Substitutions in a minibinder against isoprenyl transferase

The target was isoprenyl transferase from Prochlorococcus marinus subsp. pastoris.

Target sequence: MRLNNLQLKNNLNLSNKLDKERIPEHIAIIMDGNGRWATKKGLPRSFGHNKGVSVLKEIIKASKNIDCKVLTVYAFSTENWIRPSNEVDFLINLFEKVLKKEISEIHQESIKIKFIGDLSPLPNSLKLLIKSSEALTNNNKKFTLNICVNYGGRQEIVKAAKEIAIKSSSGKIKPSDIDEQLFNSELLTKGSMDPELLIRTSGEKRISNFLLWQLAYSEIYVTDVLWPDFTESEFLKAIIDYQSRNRRFGGIESLSNESFEDSCYSSLSKND

Starting binder sequence: SFKALFYILFVMQDYFDNGDADSFQDPDSSYLVFYDDDGDFDYAIEDDDDDDIYTGTGDKTFNPKDIKYYKLEDFFDD

Structure prediction before any mutation:
């Protein structure tokens, strides 16, 4: 189709602008705007969900093509789980049925899948299925998809603090052993580097309790584009923007990458 | 390929995070239709079953609204 040909040309042009040596290894995404997109078009919300799926699959493929190693997506937060309802039970049972049906396809696509969040409210059968799905895909080493479900960054930090307190009270560690590395070992994202880039669609300029520890040094990219419209070209633009930013950290990282920015600043600031 | 997992995750996102318990009960909403990469119908998840999905709350009382199924192509008709 004609739109597909234009997309291919644009994507090739954007891909040629990428610095292949500065691809973020871990990208985190808050995928927002599916409902707003459908409402603006006068469509049922399910159309936004379905279009959002197509986009997520496109971004997964694009991530693999550029050798991004980890993609972490915010599926849903922990804020409202305490409502008992038939709808929640139905959705949870459906999640289990669908994961059981599709996990082998995910594995065949060489995706290591991990579910990040508070899984304790889930039925035991679903918790076991998640664990076996993670085990099945664990040896897919080129690409990891982290899906944050019932996730809250504050809640994750509190849980890590509790685990550390338990280990300290049992004598397994001392309080003097507690540092950032030990704390990070208690987080659900352990074993992966922290995200270098956070993308949020739909124009909201906030973190929404997402990965509060892990995002400490991330570049943040906010776009007004709604998730169903966030195509590969928009994804590549976000990465190109990431590559254009100045490195502004004091410390050892600056020394290892000798920056032309230092030269530029010193030459511009004075005439004596 | 594995569209159904991502679809249900987005439905759950909408239900839990958009701050409106009534969003799941939109009278015109369709439930749980899955499309392949080409936009063709792939399958729909049944609301009743031989599996134990509705344990604890009963079956077939999930939603009093009409269930509608949509193809991706219906989105582009206008």
């Amino acid at each position: 189709m004609r739109l597909n040909n234009l997309q291919l040309k644009n994507n090739l042009n954007l891909s040629n602008k990428l610095d292949k040596e500065r691809i973020p290894e871990h990208i985190a995404i808050i995928m927002d705007g599916n409902g707003r997109w459908a409402t603006k078009k006068g469509l049922p919300r399910s159309f936004g969900h379905n279009k959002g799926v197509s986009v997520l699959k496109e971004i997964i493929k694009a991530s693999k093509n550029i050798d991004c190693k980890v993609l972490t997506v915010y599926a849903f937060s922990t804020e409202n789980w305490i409502r008992p309802s038939n709808e929640v039970d139905f959705l949870i049972n459906l999640f289990e049925k669908v994961l059981k049906k599709e996990i082998s396809e995910i594995h065949q696509e060489s995706i290591k899948i991990k579910f990040i969040g508070d899984l304790s409210p889930l039925p035991n059968s679903l918790k076991l299925l998640i664990k076996s799905s993670e085990a099945l895909t664990n040896n897919n080493k080129k690409f990891t998809l982290n899906i944050c479900v019932n996730y809250g960054g504050r809640q994750e930090i509190v849980k890590a603090a509790k685990e550390i307190a338990i280990k300290s009270s049992s004598g397994k560690i001392k309080p003097s052993d507690i540092d950032e590395q030990l704390f990070n070992s208690e987080l659900l994202t352990k074993g992966s580097m922290d995200p270098e880039l956070l993308i949020r669609t739909s124009g909201e300029k906030r973190i929404s309790n997402f990965l509060l520890w892990q995002l400490a040094y991330s570049e943040i990219y906010v776009t007004d584009v709604l998730w169903p419209d966030f195509t590969e070209s928009e994804f590549l633009k976000a990465i190109i923007d990431y590559q254009s930013r100045n490195r502004r950290f004091g410390g050892i990282e600056s020394l290892s990458n000798e920056s032309f920015e230092d030269s530029c600043y010193s030459s511009l600031s004075k005439n004596d | 390929s594995f569209k159904a997992l991502f679809y249900i995750l987005f439905v759950m996102q909408d239900y839990f995070d958009n701050g409106d318990a009534d969003s799941f009960q939109d009278p015109d909403s369709s439930y749980l239709v899955f499309y392949d990469d080409d936009g063709d119908f792939d399958y729909a998840i049944e609301d009743d079953d031989d599996d134990d999905i509705y344990t604890g709350t009963g079956d077939k009382t999930f939603n009093p609204k009409d269930i509608k199924y949509y193809k991706l192509e219906d989105f582009f008709d206008d």

All structures and binding effects here were computed, not measured, and may be mistaken.

1. The starting binder served as the first template. D47E lengthened an acidic side chain in its third strand that only grazed target F90. The mutant was predicted to bind about equally well and was not kept. E47 made no lasting target contact, which suggests that the extra carbon had little to offer.

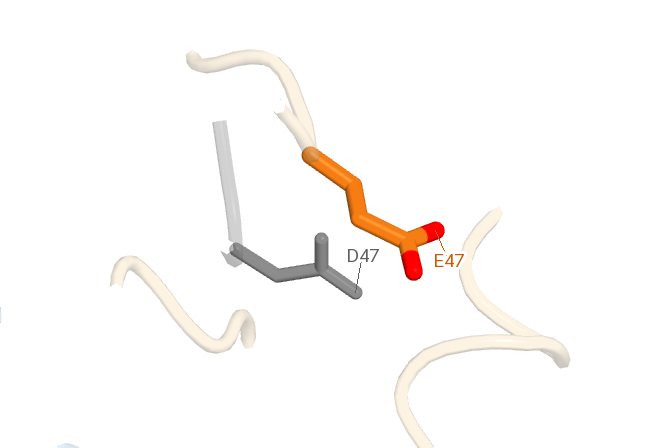
D47E with the old binder laid onto the new pose, the old side chain gray and the new orange; target residues, blue in close-ups, are too distant to appear. Only one of the repeated predictions is pictured each time, with dashes for its possible hydrogen bonds; the discussion ignores those that don't recur across predictions.

2. In A4K/D26T/D78Q, only the first position had been touching the target: A4, in the first helix, lay against target V98 and made a backbone hydrogen bond with E102. The combination was computed to be favorable and became the template. K4 preserved those contacts, T26 gained a backbone hydrogen bond with target E87, and Q78 stayed free. The pose also shifted, and no single substitution could be credited.

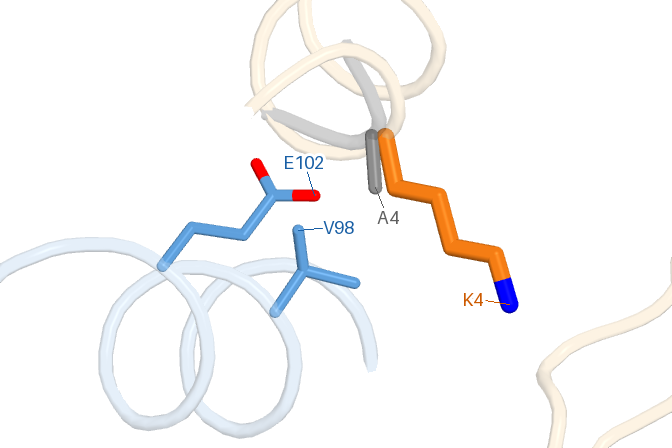
A4K beside target V98 and E102.

3. Next came Q13A/I45Y/D51W. Q13, in the first helix, hydrogen-bonded to the backbone of target M31, Y74 and A75. On the strands, I45 rested against target F90 and L94, while D51 touched target L94 and formed salt bridges with K97 and K101. This mutant was inferior by the score and was dropped. In a shifted pose, A13 only brushed the target and neither new ring found a steady partner. Lost polar bonds plausibly contributed, though the effects could not be separated.

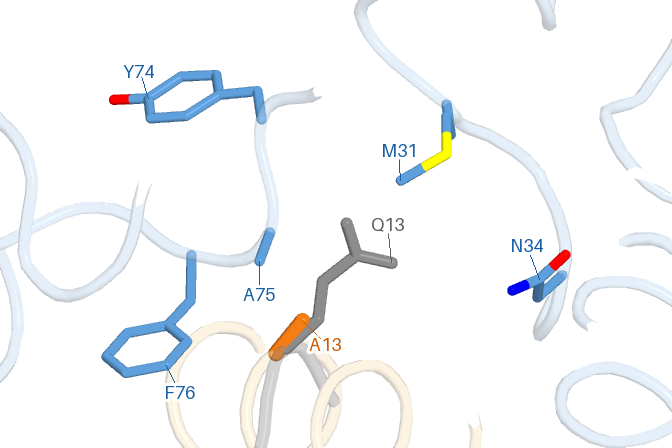
Q13A with target M31, N34, Y74, A75 and F76.

4. F16N replaced a first-helix ring that nestled against target F76, W81 and V88 while its backbone bonded to N80. Predicted binding was worse, so the template stood. N16 gained a hydrogen bond to target S77 but no longer reached V88, and the pose moved, with binder D17 losing its contacts. A small amide probably could not replace the nonpolar surface of phenylalanine.

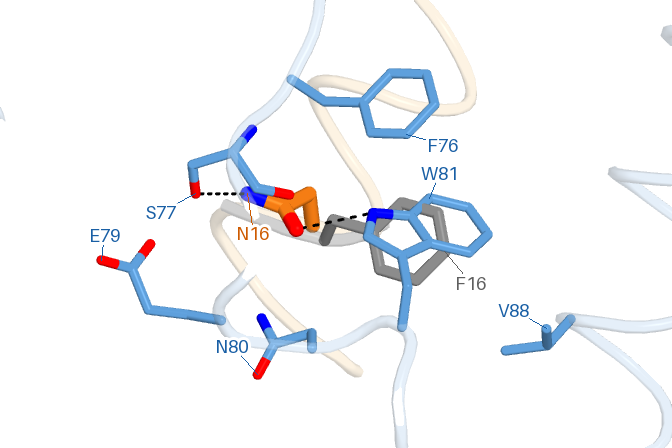
F16N among target F76, S77, E79, N80, W81 and V88.

5. L32W enlarged a second-strand leucine that leaned on target E87, F90 and L91. The substitution was computed to be unfavorable and was discarded. The binder repositioned, leaving W32 without a stable contact. Tryptophan may have been too bulky for the space that leucine occupied.

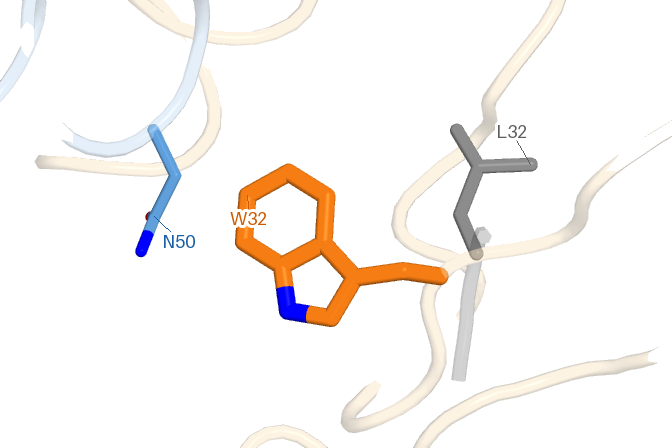
L32W and target N50, with the old binder laid onto the new pose.

6. L5K put a lysine in the first helix, where leucine touched target F95, V98 and L99 and made a backbone hydrogen bond with E102. The mutant was predicted to bind far worse and was rejected. No reliable pose emerged, so its contacts were unknown. The likely cost was burying a charge among hydrophobic side chains, which cannot compensate for the water it must shed.

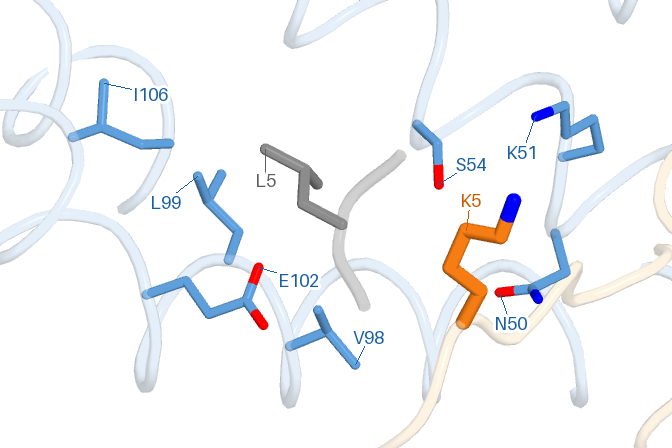
L5K overlaid on the earlier pose, with target N50, K51, S54, V98, L99, E102 and I106.

7. L32Y revisited the leucine beside target E87, F90 and L91. By the score it was inferior, and leucine stayed. As with tryptophan, the pose shifted and the ring held no steady contact, suggesting that this site preferred a compact aliphatic side chain to a large, flat one.

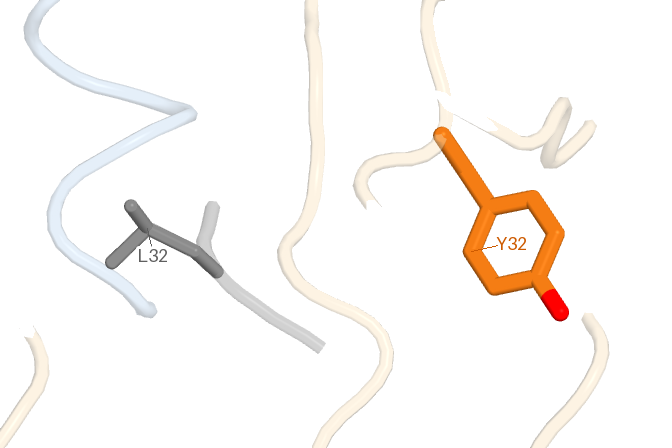
L32Y with the old binder laid onto the new pose and no target residue near enough to draw.

8. L9K/F16L/L72V altered both helices. L9 had contacted target A75, F95 and I147; F16 sat against target F76, W81 and V88; and L72, in the second helix, met target S46 and F47. The set was computed to be strongly unfavorable and was abandoned. The binder could not be placed with confidence. Lysine in a nonpolar pocket was a reasonable suspect, although shrinking the other side chains may also have mattered.

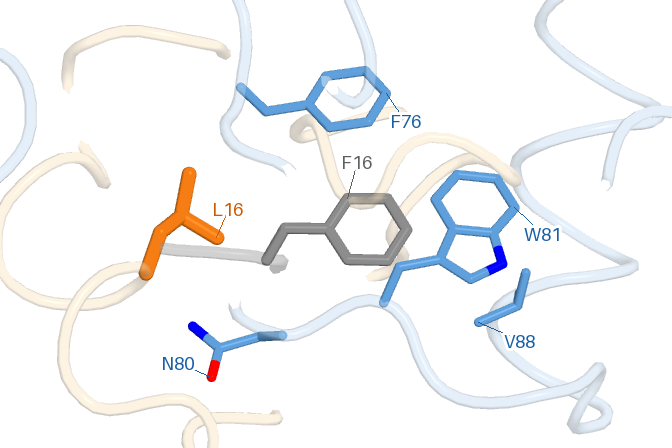
F16L overlaid on the earlier pose, with target F76, N80, W81 and V88.

9. F2M changed an N-terminal loop residue that touched target K57, E102, E105, I106 and E109, with a backbone hydrogen bond to E105. This mutant was predicted to bind far better and became the template. M2 settled against target I106 and I111, so a flexible nonpolar chain may have fitted those isoleucines better than a rigid ring lying among charges. The gain came even though binder D17 lost its contacts with target F76 and S77.

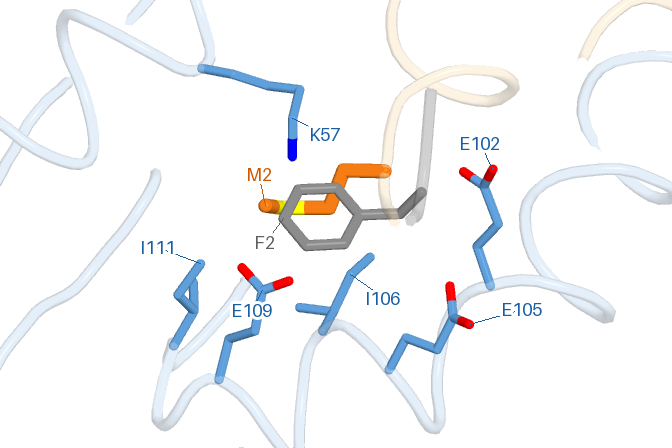
F2M with target K57, E102, E105, I106, E109 and I111.

10. F76D replaced a phenylalanine in the binder's second helix that only skimmed target N50. It proved far inferior by the score and was not retained. D76 had no persistent contact, and elsewhere polar interactions were both gained and lost. The contacts did not explain so large a drop; perhaps the ring had supported the binder's own fold.

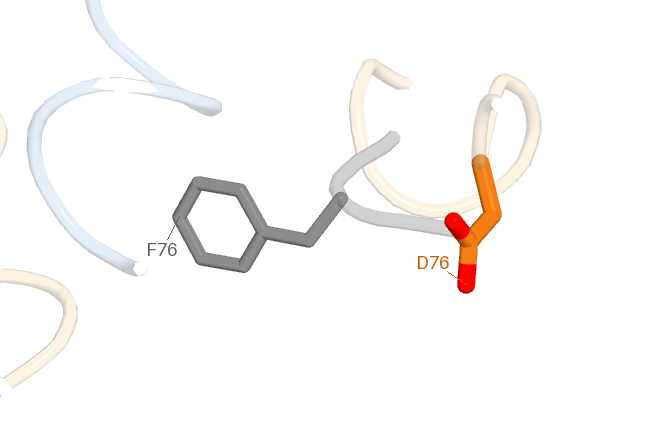
F76D with the old binder laid onto the new pose and no target residue within drawing range.

11. F34M exchanged a second-strand ring that made only glancing contact with target R45. Binding was predicted to be much worse, leaving the template unchanged. M34 did not engage the target, the pose shifted, and contacts along the first helix were rearranged. One possible explanation is that F34 had helped hold the binder in shape.

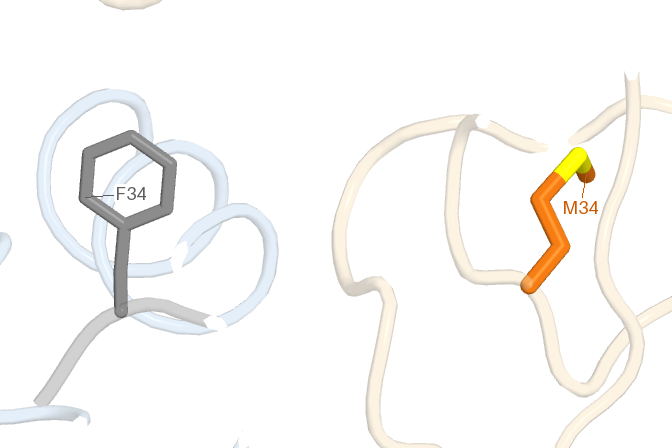
F34M with the old binder laid onto the new pose; no target residue is close enough to show.

12. M12Q/D22K/L32R spanned the first helix and the first two strands. M12 lay against target F76, L91 and F95, D22 sat near the like charge of target E87, and L32 touched target E87, F90 and L91. The combination was computed to be highly unfavorable and was set aside. It yielded no trustworthy pose. Any relief of charge repulsion was probably outweighed by making hydrophobic contact positions polar.

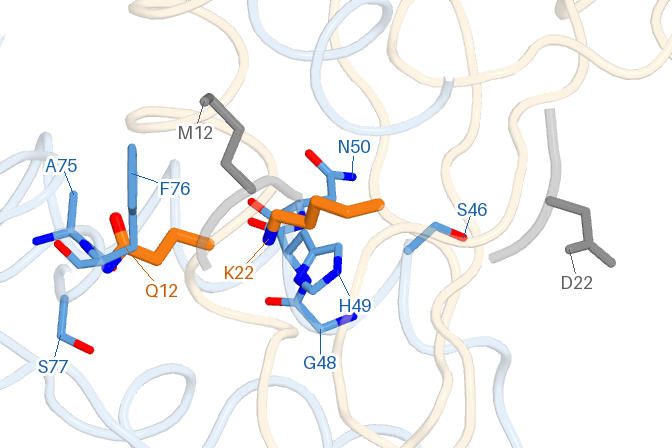
M12Q and D22K overlaid on the earlier pose, with target S46, G48, H49, N50, A75, F76 and S77.

13. L5R/F16W/I53T changed the leucine facing target F95, V98 and L99, the phenylalanine facing target F76, N80, W81 and V88, and a fourth-strand isoleucine touching target L94 and K97. The mutant was far inferior by the score and went no further. Its placement was too uncertain to assign contacts. The result echoed L5K, consistent with a penalty for charge at that position, but the other substitutions could have contributed.

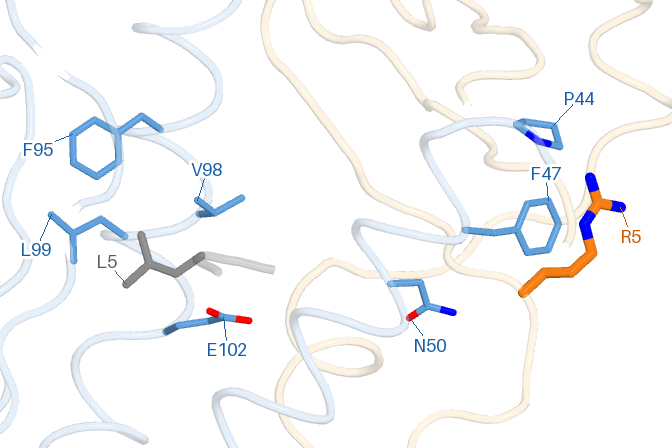
L5R overlaid on the earlier pose, with target P44, F47, N50, F95, V98, L99 and E102.

14. K3W replaced a lysine at the start of the first helix that ran alongside target V53 and K57. It was predicted to bind far worse, and lysine was kept. W3 touched target K57, I106, E109 and I111, while binder F6 lost target K57 and I60, and binder Y7 lost target V53. The large ring may have crowded the patch used by binder M2 and disturbed the seating of the helix.

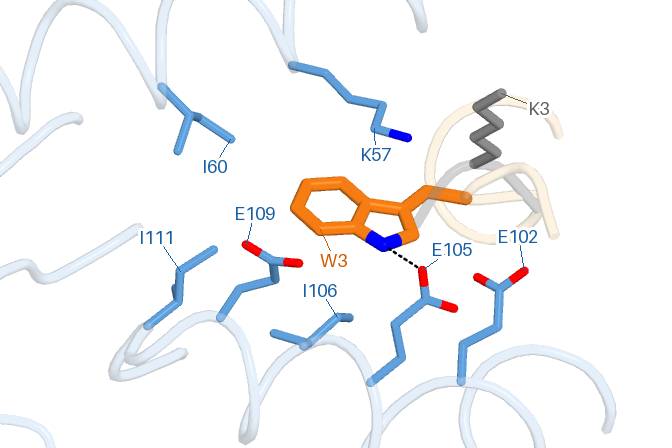
K3W with target K57, I60, E102, E105, I106, E109 and I111.

15. T55V swapped a hydroxyl for a methyl group on a fourth-strand residue in slight contact with target S46. The mutant was superior by the score and became the template. V55 still only grazed that serine, but binder Y7 gained a hydrogen bond to its backbone, and binder D51 and Q78 reached target K101 and F47, respectively. Hydrogen bonds to target H49 were lost. The benefit was probably indirect, perhaps through better packing within the binder.

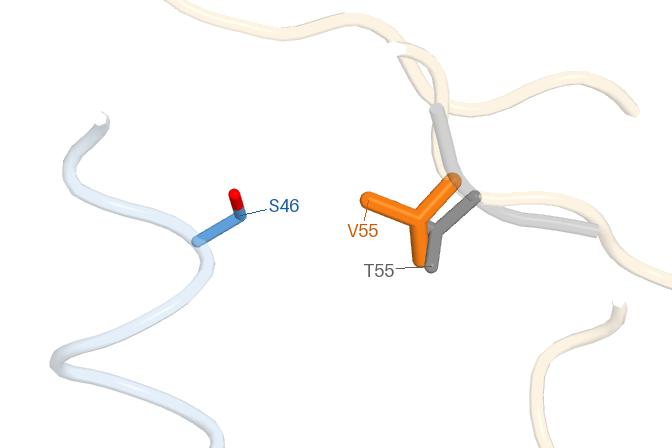
T55V beside target S46.

16. F6L trimmed a first-helix side chain surrounded by target V53, L56, K57, I60 and L145. The substitution was computed to be roughly neutral and was not adopted. L6 retained only target V53 and L56, while binder D51 gained a salt bridge with target K101. Either leucine supplied the packing that mattered most, or the salt bridge offset the loss.

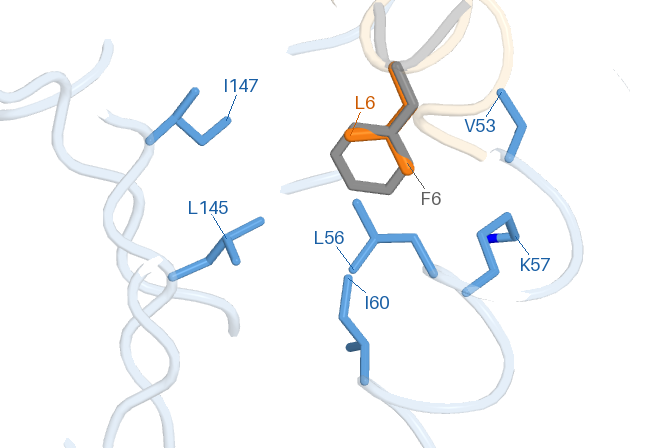
F6L among target V53, L56, K57, I60, L145 and I147.

The best design carried F2M/A4K/D26T/T55V/D78Q. It was predicted to bind far better than the starting binder, with a confidently modelled interface.

Final binder sequence: SMKKLFYILFVMQDYFDNGDADSFQTPDSSYLVFYDDDGDFDYAIEDDDDDDIYVGTGDKTFNPKDIKYYKLEDFFDQ

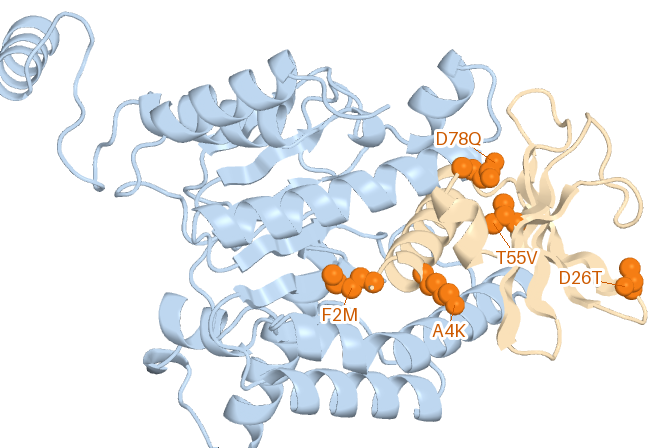
The final complex, with the target pale blue, the binder pale orange and side chains that differ from the start as orange spheres.

Overall, the predictions favored a largely hydrophobic first helix. Binder L5, I8, L9 and M12 covered the nonpolar surface around target F95, binder F6, Y7 and F10 gathered around target V53, and binder F16 met target F76 and W81. Polar anchors accompanied them, with binder Q13 bonding to the target backbone and binder D14 and D42 pairing with target R45. On the binder, methionine was preferred to phenylalanine at position 2, phenylalanine to asparagine at 16, leucine to large rings at 32, and valine to threonine at 55, while position 6 tolerated leucine.

The predictions argued against charge at binder position 5 and tryptophan at 3. Less certainly, because they were tested only in combinations, they disfavored polar residues at 9 and 12 and removal of the amide at 13. They also favored keeping binder F34 and F76, which scarcely touched the target yet may have supported the fold that presented the interface.